User: Which surface of the IS200/IS605 family transposase does this nanobody cover?

The bacterial target: MGLKRTSHAVYDTKYHLVWAPKYRKWILRGEIRKRAEEIFREIAEHHEFEIDTVEIAADHVHIFLSFPPRYSIAKVVGMLKGISASVIFKEYPEVKKELWGGEFWEDGYFARTVGDKVTVELIRK

The starting nanobody: QVQLVESGGGLVQPGRSLRLSCAASGYTGWINGYAWYRQAPGKQRELVASILMLHHGMYADSVKGRFTISRDNGKNTVYLQMNSLKPEDTAVYYCNVMADEYWGQGTQVTVSS

Model: It lies across two helical stretches of the target, one bearing Glu42, Ile43, Glu45 and His46, the other Ile83, Ser86, Val87, Lys90 and Glu91, with Tyr92 in the adjoining loop. All three CDRs and some framework residues make contact. Numbering is sequential along each chain, not an antibody scheme. The structures and the effect of every change are computed, not measured.

User: What does the first round show, with isoleucine in place of Trp30 in the binder's CDR1?

Model: It comes out far behind the start in the prediction. Trp30 lies against the target's His46 and hydrogen-bonds to it, whereas the variant has no reliable placement. A flat aromatic ring probably suits that histidine better than a short, branched chain.

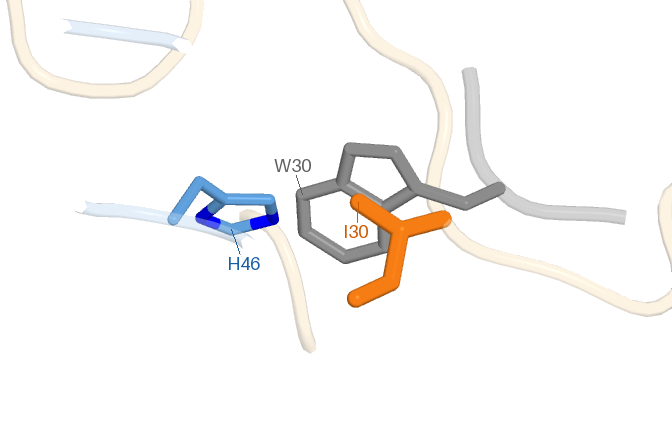
Isoleucine in place of Trp30 near His46, with the old side chain gray, the new one orange and target residues blue. These views use one predicted model apiece and draw its polar contacts as dashes; some don't hold up in repeat predictions, and the text doesn't count them.

User: What about tyrosine in place of Leu52 in CDR2, with tryptophan in place of Val97 in CDR3?

Model: The pair is predicted to impair binding severely. Leu52 rests on the target's Glu42 and Val87, while Val97 only grazes its Lys90. No clear binding mode emerges with the two rings. Crowding is plausible, but either could be responsible.

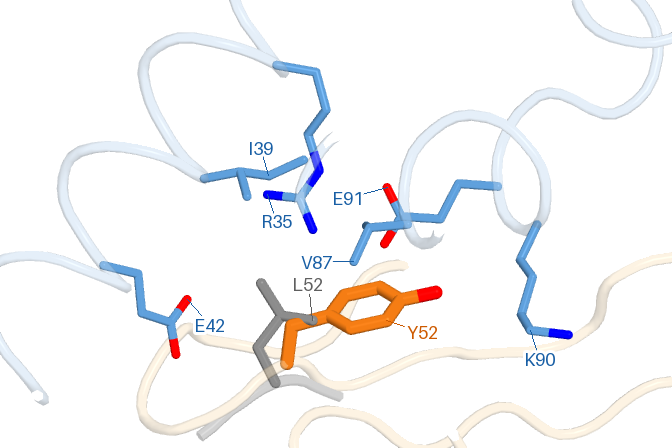
Tyrosine in place of Leu52, overlaid on the earlier pose near the target's Ile39, Glu42 and Val87.

User: And tryptophan in place of Met58, in CDR2?

Model: That is computed to be unfavorable. Met58 lies against the target's Glu91 and Tyr92, and with tryptophan the docking becomes uncertain. The rigid double ring may be too bulky there.

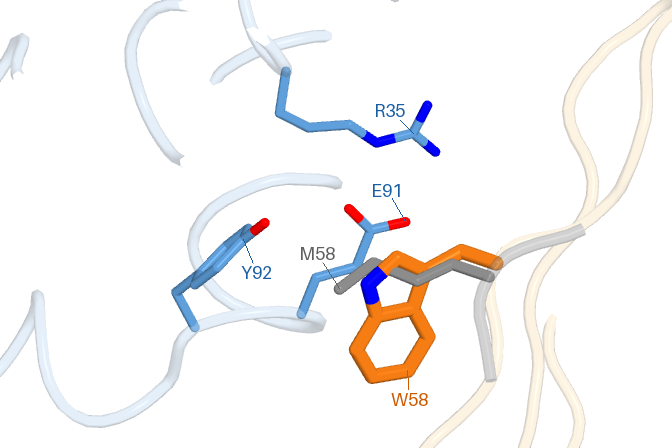
Tryptophan in place of Met58, with the target's Arg35, Glu91 and Tyr92.

User: How does isoleucine in place of Met98, in CDR3, fare?

Model: It comes out ahead in the prediction and becomes the best design so far. Isoleucine keeps methionine's contacts with the target's Val87 and Lys90 and adds Ser86, so a compact, branched chain may fit this helix more snugly. Elsewhere, the binder's Leu52 reaches the target's Ile39 and its Glu101 forms a salt bridge with Lys90, though its Ala99 loses a backbone hydrogen bond to Ser86.

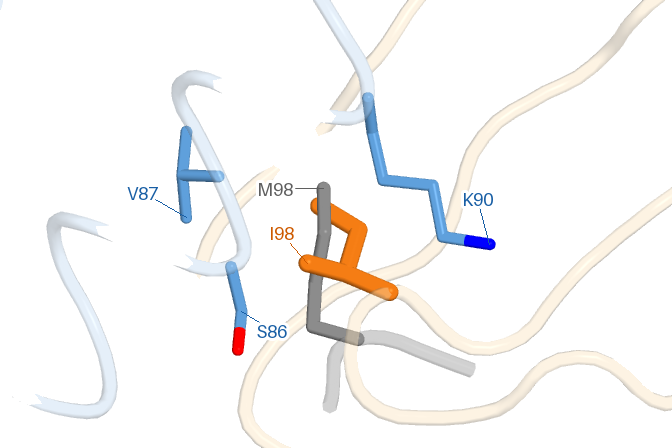
Isoleucine in place of Met98, with the target's Ser86, Val87 and Lys90.

User: Building on that, what of arginine in place of Leu52 and threonine in place of Met58?

Model: Together they fall far behind in the prediction. Leu52 touches the target's Ile39, Glu42 and Val87, and Met58 its Glu91 and Tyr92, but the variant finds no settled position. A charge between two hydrophobic residues could be costly, as could the shorter, polar threonine.

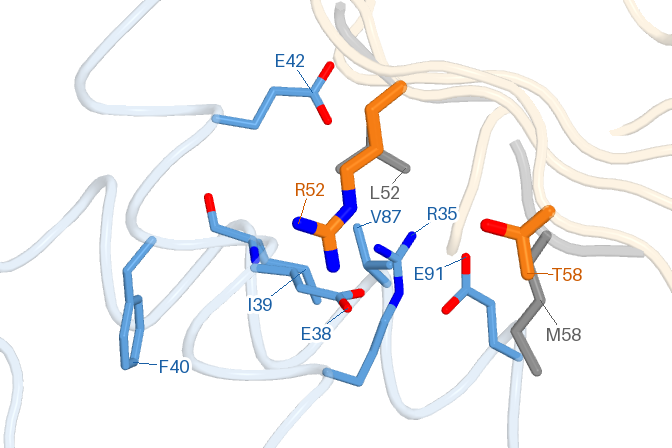
Arginine in place of Leu52 and threonine in place of Met58, overlaid on the earlier pose near the target's Ile39, Val87 and Glu91.

User: Suppose the binder has lysine in place of Leu52 and phenylalanine in place of Leu54?

Model: The computed effect is strongly unfavorable, with no dependable arrangement of the complex. Leu54 in CDR2 lies along the target's Glu42, Glu45 and His46, and its backbone hydrogen-bonds to Glu42. Lysine might pair with that glutamate, but would also put a charge beside Ile39 and Val87. The phenylalanine's share is unknown.

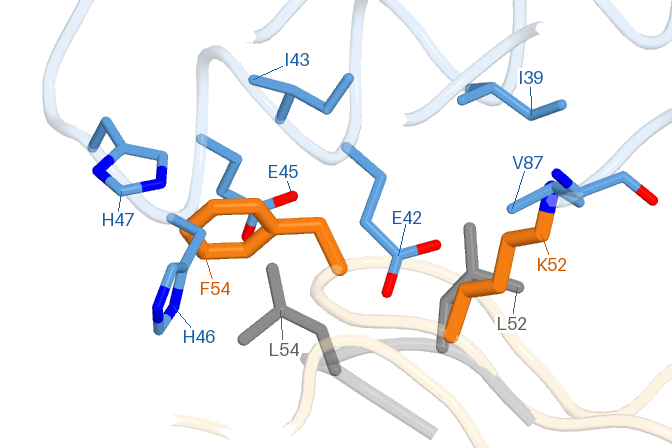
Lysine in place of Leu52 and phenylalanine in place of Leu54, overlaid on the earlier pose near the target's Ile39, Glu42, Glu45 and His46.

User: What happens with isoleucine in place of Trp30 and threonine in place of Leu52?

Model: Binding is predicted to be greatly impaired, and the nanobody's position is unresolved. The ring against the target's His46 is gone, as is the leucine against its Ile39 and Val87. Isoleucine already fares badly alone, so this says little about threonine.

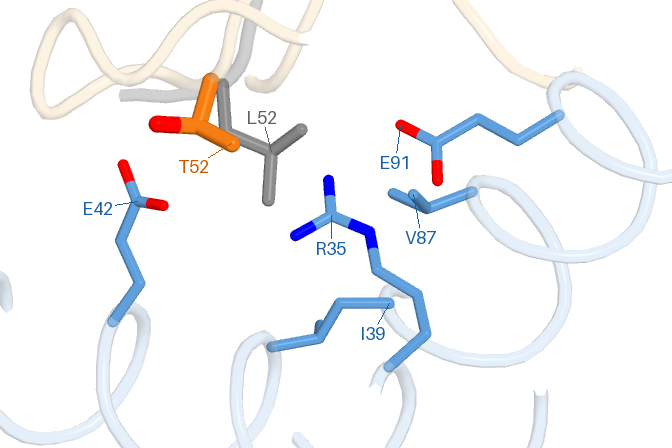
Threonine in place of Leu52, overlaid on the earlier pose near the target's Ile39, Glu42 and Val87.

User: And alanine in place of Leu52, with valine in place of Ile98?

Model: This design trails the best so far by a wide margin in the prediction. Both original side chains touch the target's Val87, and trimming them together may leave it poorly covered. The variant yields no trustworthy contacts to confirm that.

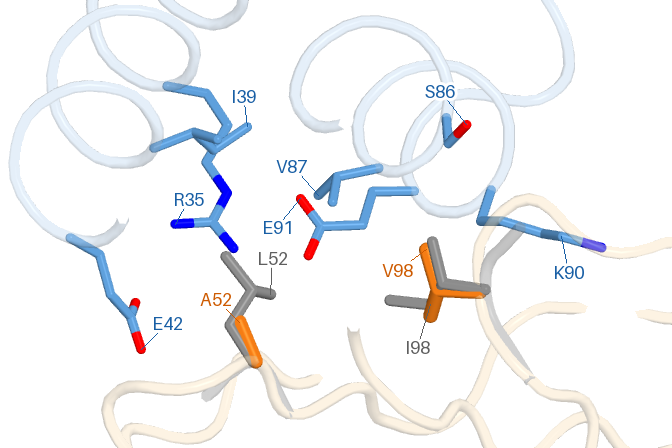
Alanine in place of Leu52 and valine in place of Ile98, overlaid on the earlier pose around the target's Val87.

User: What does isoleucine in place of Met58 do?

Model: It is predicted to improve binding, and joins Ile98 in the best design so far. Methionine touches the target's Glu91 and Tyr92, isoleucine only Glu91, so the contacts don't explain the gain. A less flexible side chain of similar size may simply settle more easily.

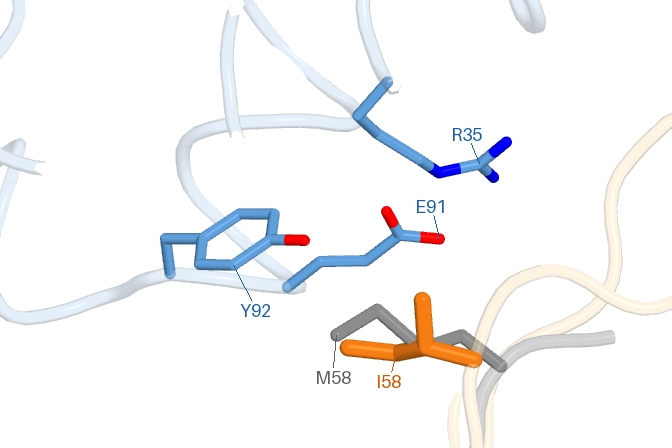
Isoleucine in place of Met58, with the target's Arg35, Glu91 and Tyr92.

User: Next, isoleucine in place of Leu54 and serine in place of Ile98?

Model: The combination is computed to be highly unfavorable and leaves the docking in doubt. Serine offers little of the hydrophobic surface that Ile98 sets against the target's Val87 and Lys90. Branching nearer the backbone at binder position 54 might also disturb its hydrogen bond to the target's Glu42.

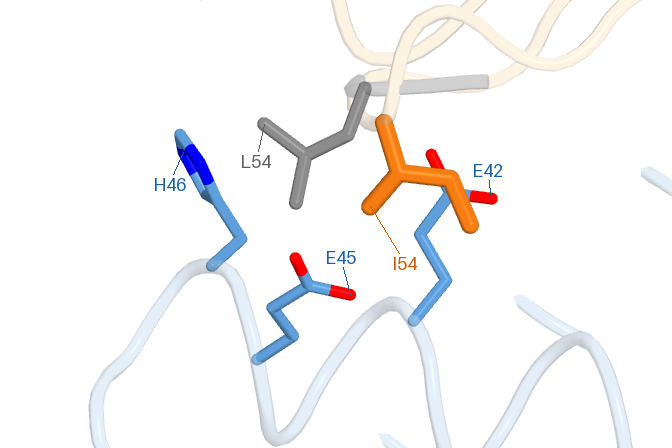
Isoleucine in place of Leu54, overlaid on the earlier pose near the target's Glu42, Glu45 and His46.

User: How about arginine in place of Leu52 with asparagine in place of Ile58?

Model: They come out far behind in the prediction. Polar groups replace the hydrocarbon facing the target's Ile39, Val87 and Glu91, and no convincing complex forms. Burying such groups without partners is generally costly, which may apply to either.

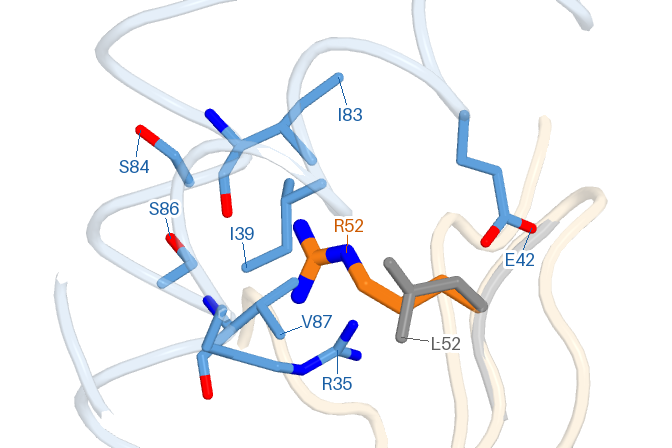
Arginine in place of Leu52, overlaid on the earlier pose near the target's Ile39, Glu42, Ile83 and Val87.

User: And arginine in place of Leu52 with leucine in place of Met53?

Model: A large impairment of binding is predicted, with no well-defined placement. Met53 in CDR2 nestles against the target's Glu42, Ile43 and His46, with a backbone hydrogen bond to Glu42. Arginine is common to several poor variants, making it the likelier cause, though it never appears alone.

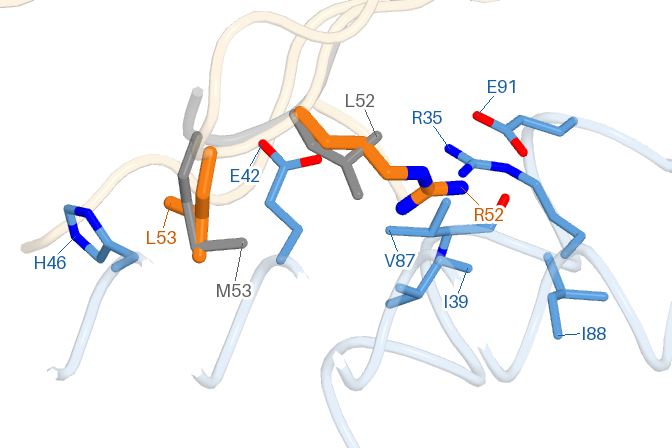
Arginine in place of Leu52 and leucine in place of Met53, overlaid on the earlier pose near the target's Ile39, Glu42, His46 and Val87.

User: What about serine in place of Leu52 and asparagine in place of Ile58?

Model: The prediction puts this pair far behind, and cannot place the binder with confidence. Small polar residues presumably cannot reproduce Leu52's packing on the target's Ile39 and Val87, or Ile58's on its Glu91. The two effects can't be separated.

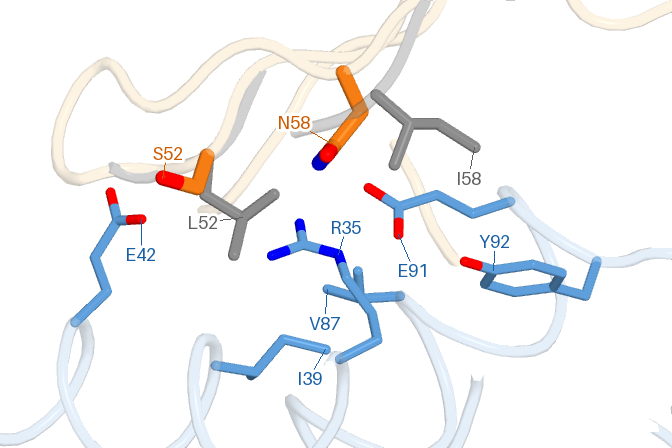
Serine in place of Leu52 and asparagine in place of Ile58, overlaid on the earlier pose near the target's Ile39, Val87 and Glu91.

User: What is the effect of aspartate in place of His55, in CDR2?

Model: It is computed to be very unfavorable. His55 hydrogen-bonds to the target's Glu45 and rests on Glu42, which its backbone also bonds to. Aspartate keeps no steady contact, probably because both glutamates repel it. The binder's Ile58 picks up the target's Arg35, but the salt bridge from its Glu101 to Lys90 disappears.

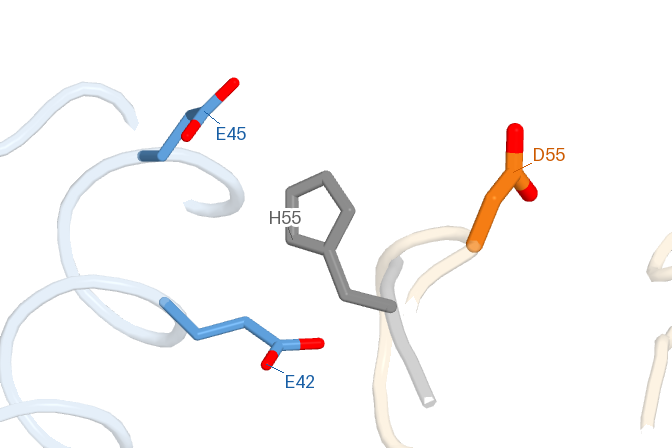
Aspartate in place of His55, with the target's Glu42 and Glu45.

User: And phenylalanine in place of Met53, together with serine in place of Asn96 in CDR3?

Model: These come out ahead in the prediction, and both carry forward. Phe53 retains the packing on the target's Glu42, Ile43 and His46, where a ring may fit well, and Ser96 keeps asparagine's hydrogen bond to the target's Lys90. Neither change can be credited alone.

The interface also shifts. Binder positions 53 and 54 lose their backbone hydrogen bonds to Glu42. The binder's Ile58 gains the target's Tyr92, its Asn32 leaves Ile83, and its Leu52 trades Glu42 for Ile83.

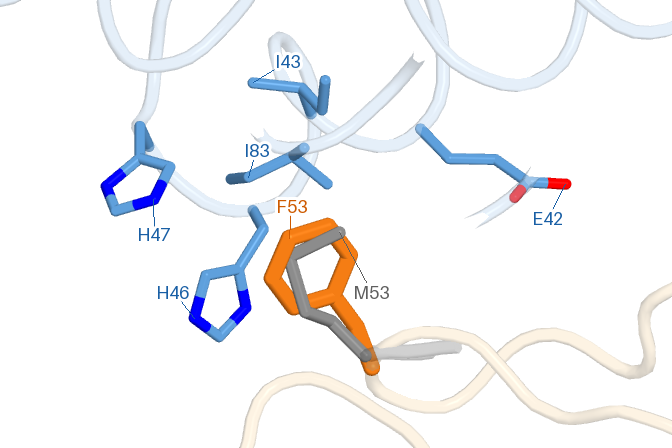
Phenylalanine in place of Met53, with the target's Glu42, Ile43, His46 and Ile83.

User: From there, what of histidine in place of Leu52 and tyrosine in place of Ser96?

Model: They are predicted to impair binding sharply, leaving no credible docking. Histidine brings a polar ring to the target's hydrophobic Ile39, Ile83 and Val87, while tyrosine may be too large to preserve serine's hydrogen bond to Lys90.

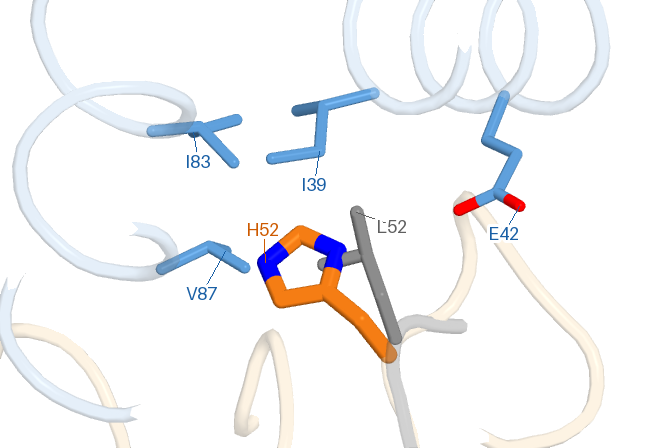
Histidine in place of Leu52, overlaid on the earlier pose near the target's Ile39, Ile83 and Val87.

User: And aspartate in place of Leu52, by itself?

Model: It lands far behind in the prediction, with the binder's position undetermined. Here the loss belongs to one change. A carboxylate is probably ill-suited to the target's Ile39, Ile83 and Val87, especially with Glu42 nearby.

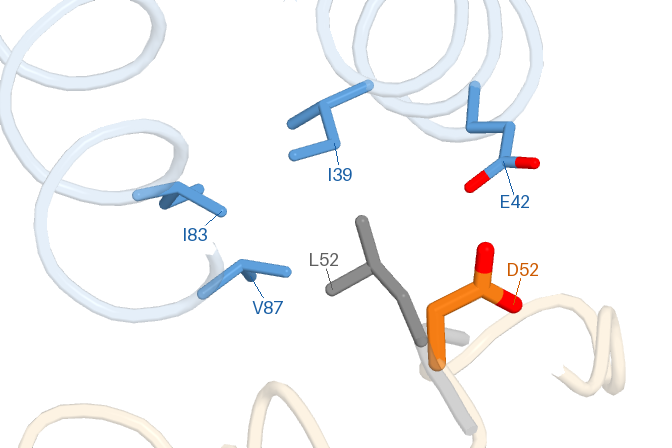
Aspartate in place of Leu52, overlaid on the earlier pose near the target's Ile39, Glu42, Ile83 and Val87.

User: What about phenylalanine in place of Trp30 and valine in place of Leu52?

Model: The pair comes out about level in the prediction and is not kept. Phe30 lies against the target's His46 as tryptophan does. Val52 holds only the target's Val87, losing Ile39 and Ile83, but the binder's Phe53 now reaches Ile83. Keeping one position aromatic and the other aliphatic seems tolerable.

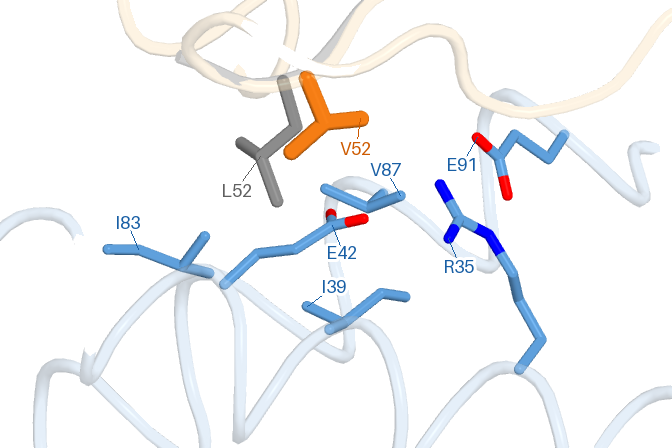
Valine in place of Leu52, with the target's Ile39, Ile83 and Val87.

User: Which design is best overall?

Model: The one carrying Phe53, Ile58, Ser96 and Ile98. It comes out far ahead of the start in the prediction, though its modelled interface is only moderately confident.

Its sequence: QVQLVESGGGLVQPGRSLRLSCAASGYTGWINGYAWYRQAPGKQRELVASILFLHHGIYADSVKGRFTISRDNGKNTVYLQMNSLKPEDTAVYYCSVIADEYWGQGTQVTVSS

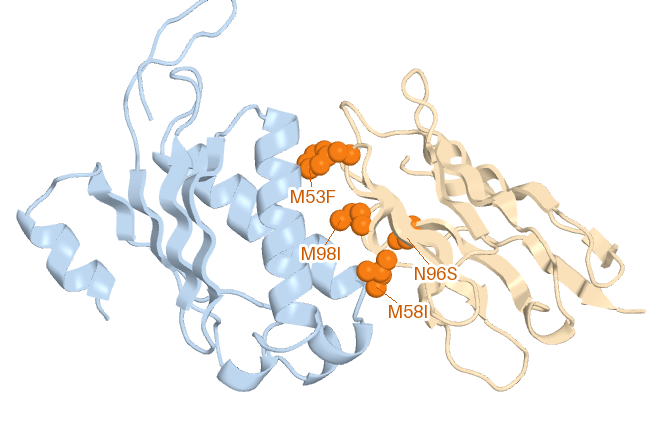
The final complex, with the target pale blue, the binder pale orange and side chains that differ from the start as orange spheres.

User: So what does this target want from a binder?

Model: The predictions favor nonpolar cover for the target's Ile39, Ile83 and Val87, with leucine or perhaps valine at binder position 52, and isoleucine at 98 against Ser86, Val87 and Lys90. They favor an aromatic ring at 30 against His46, isoleucine at 58 by Glu91 and Tyr92, and phenylalanine at 53 over Ile43, this last supported only together with serine at 96.

Polar contacts surround that core in the model. The binder's His55 hydrogen-bonds to the target's Glu45, and its Ser50 to Glu91. Its Tyr37, Ser96 and Asp100 hydrogen-bond with the target's Lys90, and its Glu101 pairs with the target's Lys96.

On the binder, the predictions argue against aspartate at 52 or 55, isoleucine at 30 and tryptophan at 58. Other polar, charged, bulky or very small residues at 52 also look risky, though that evidence comes only from paired changes.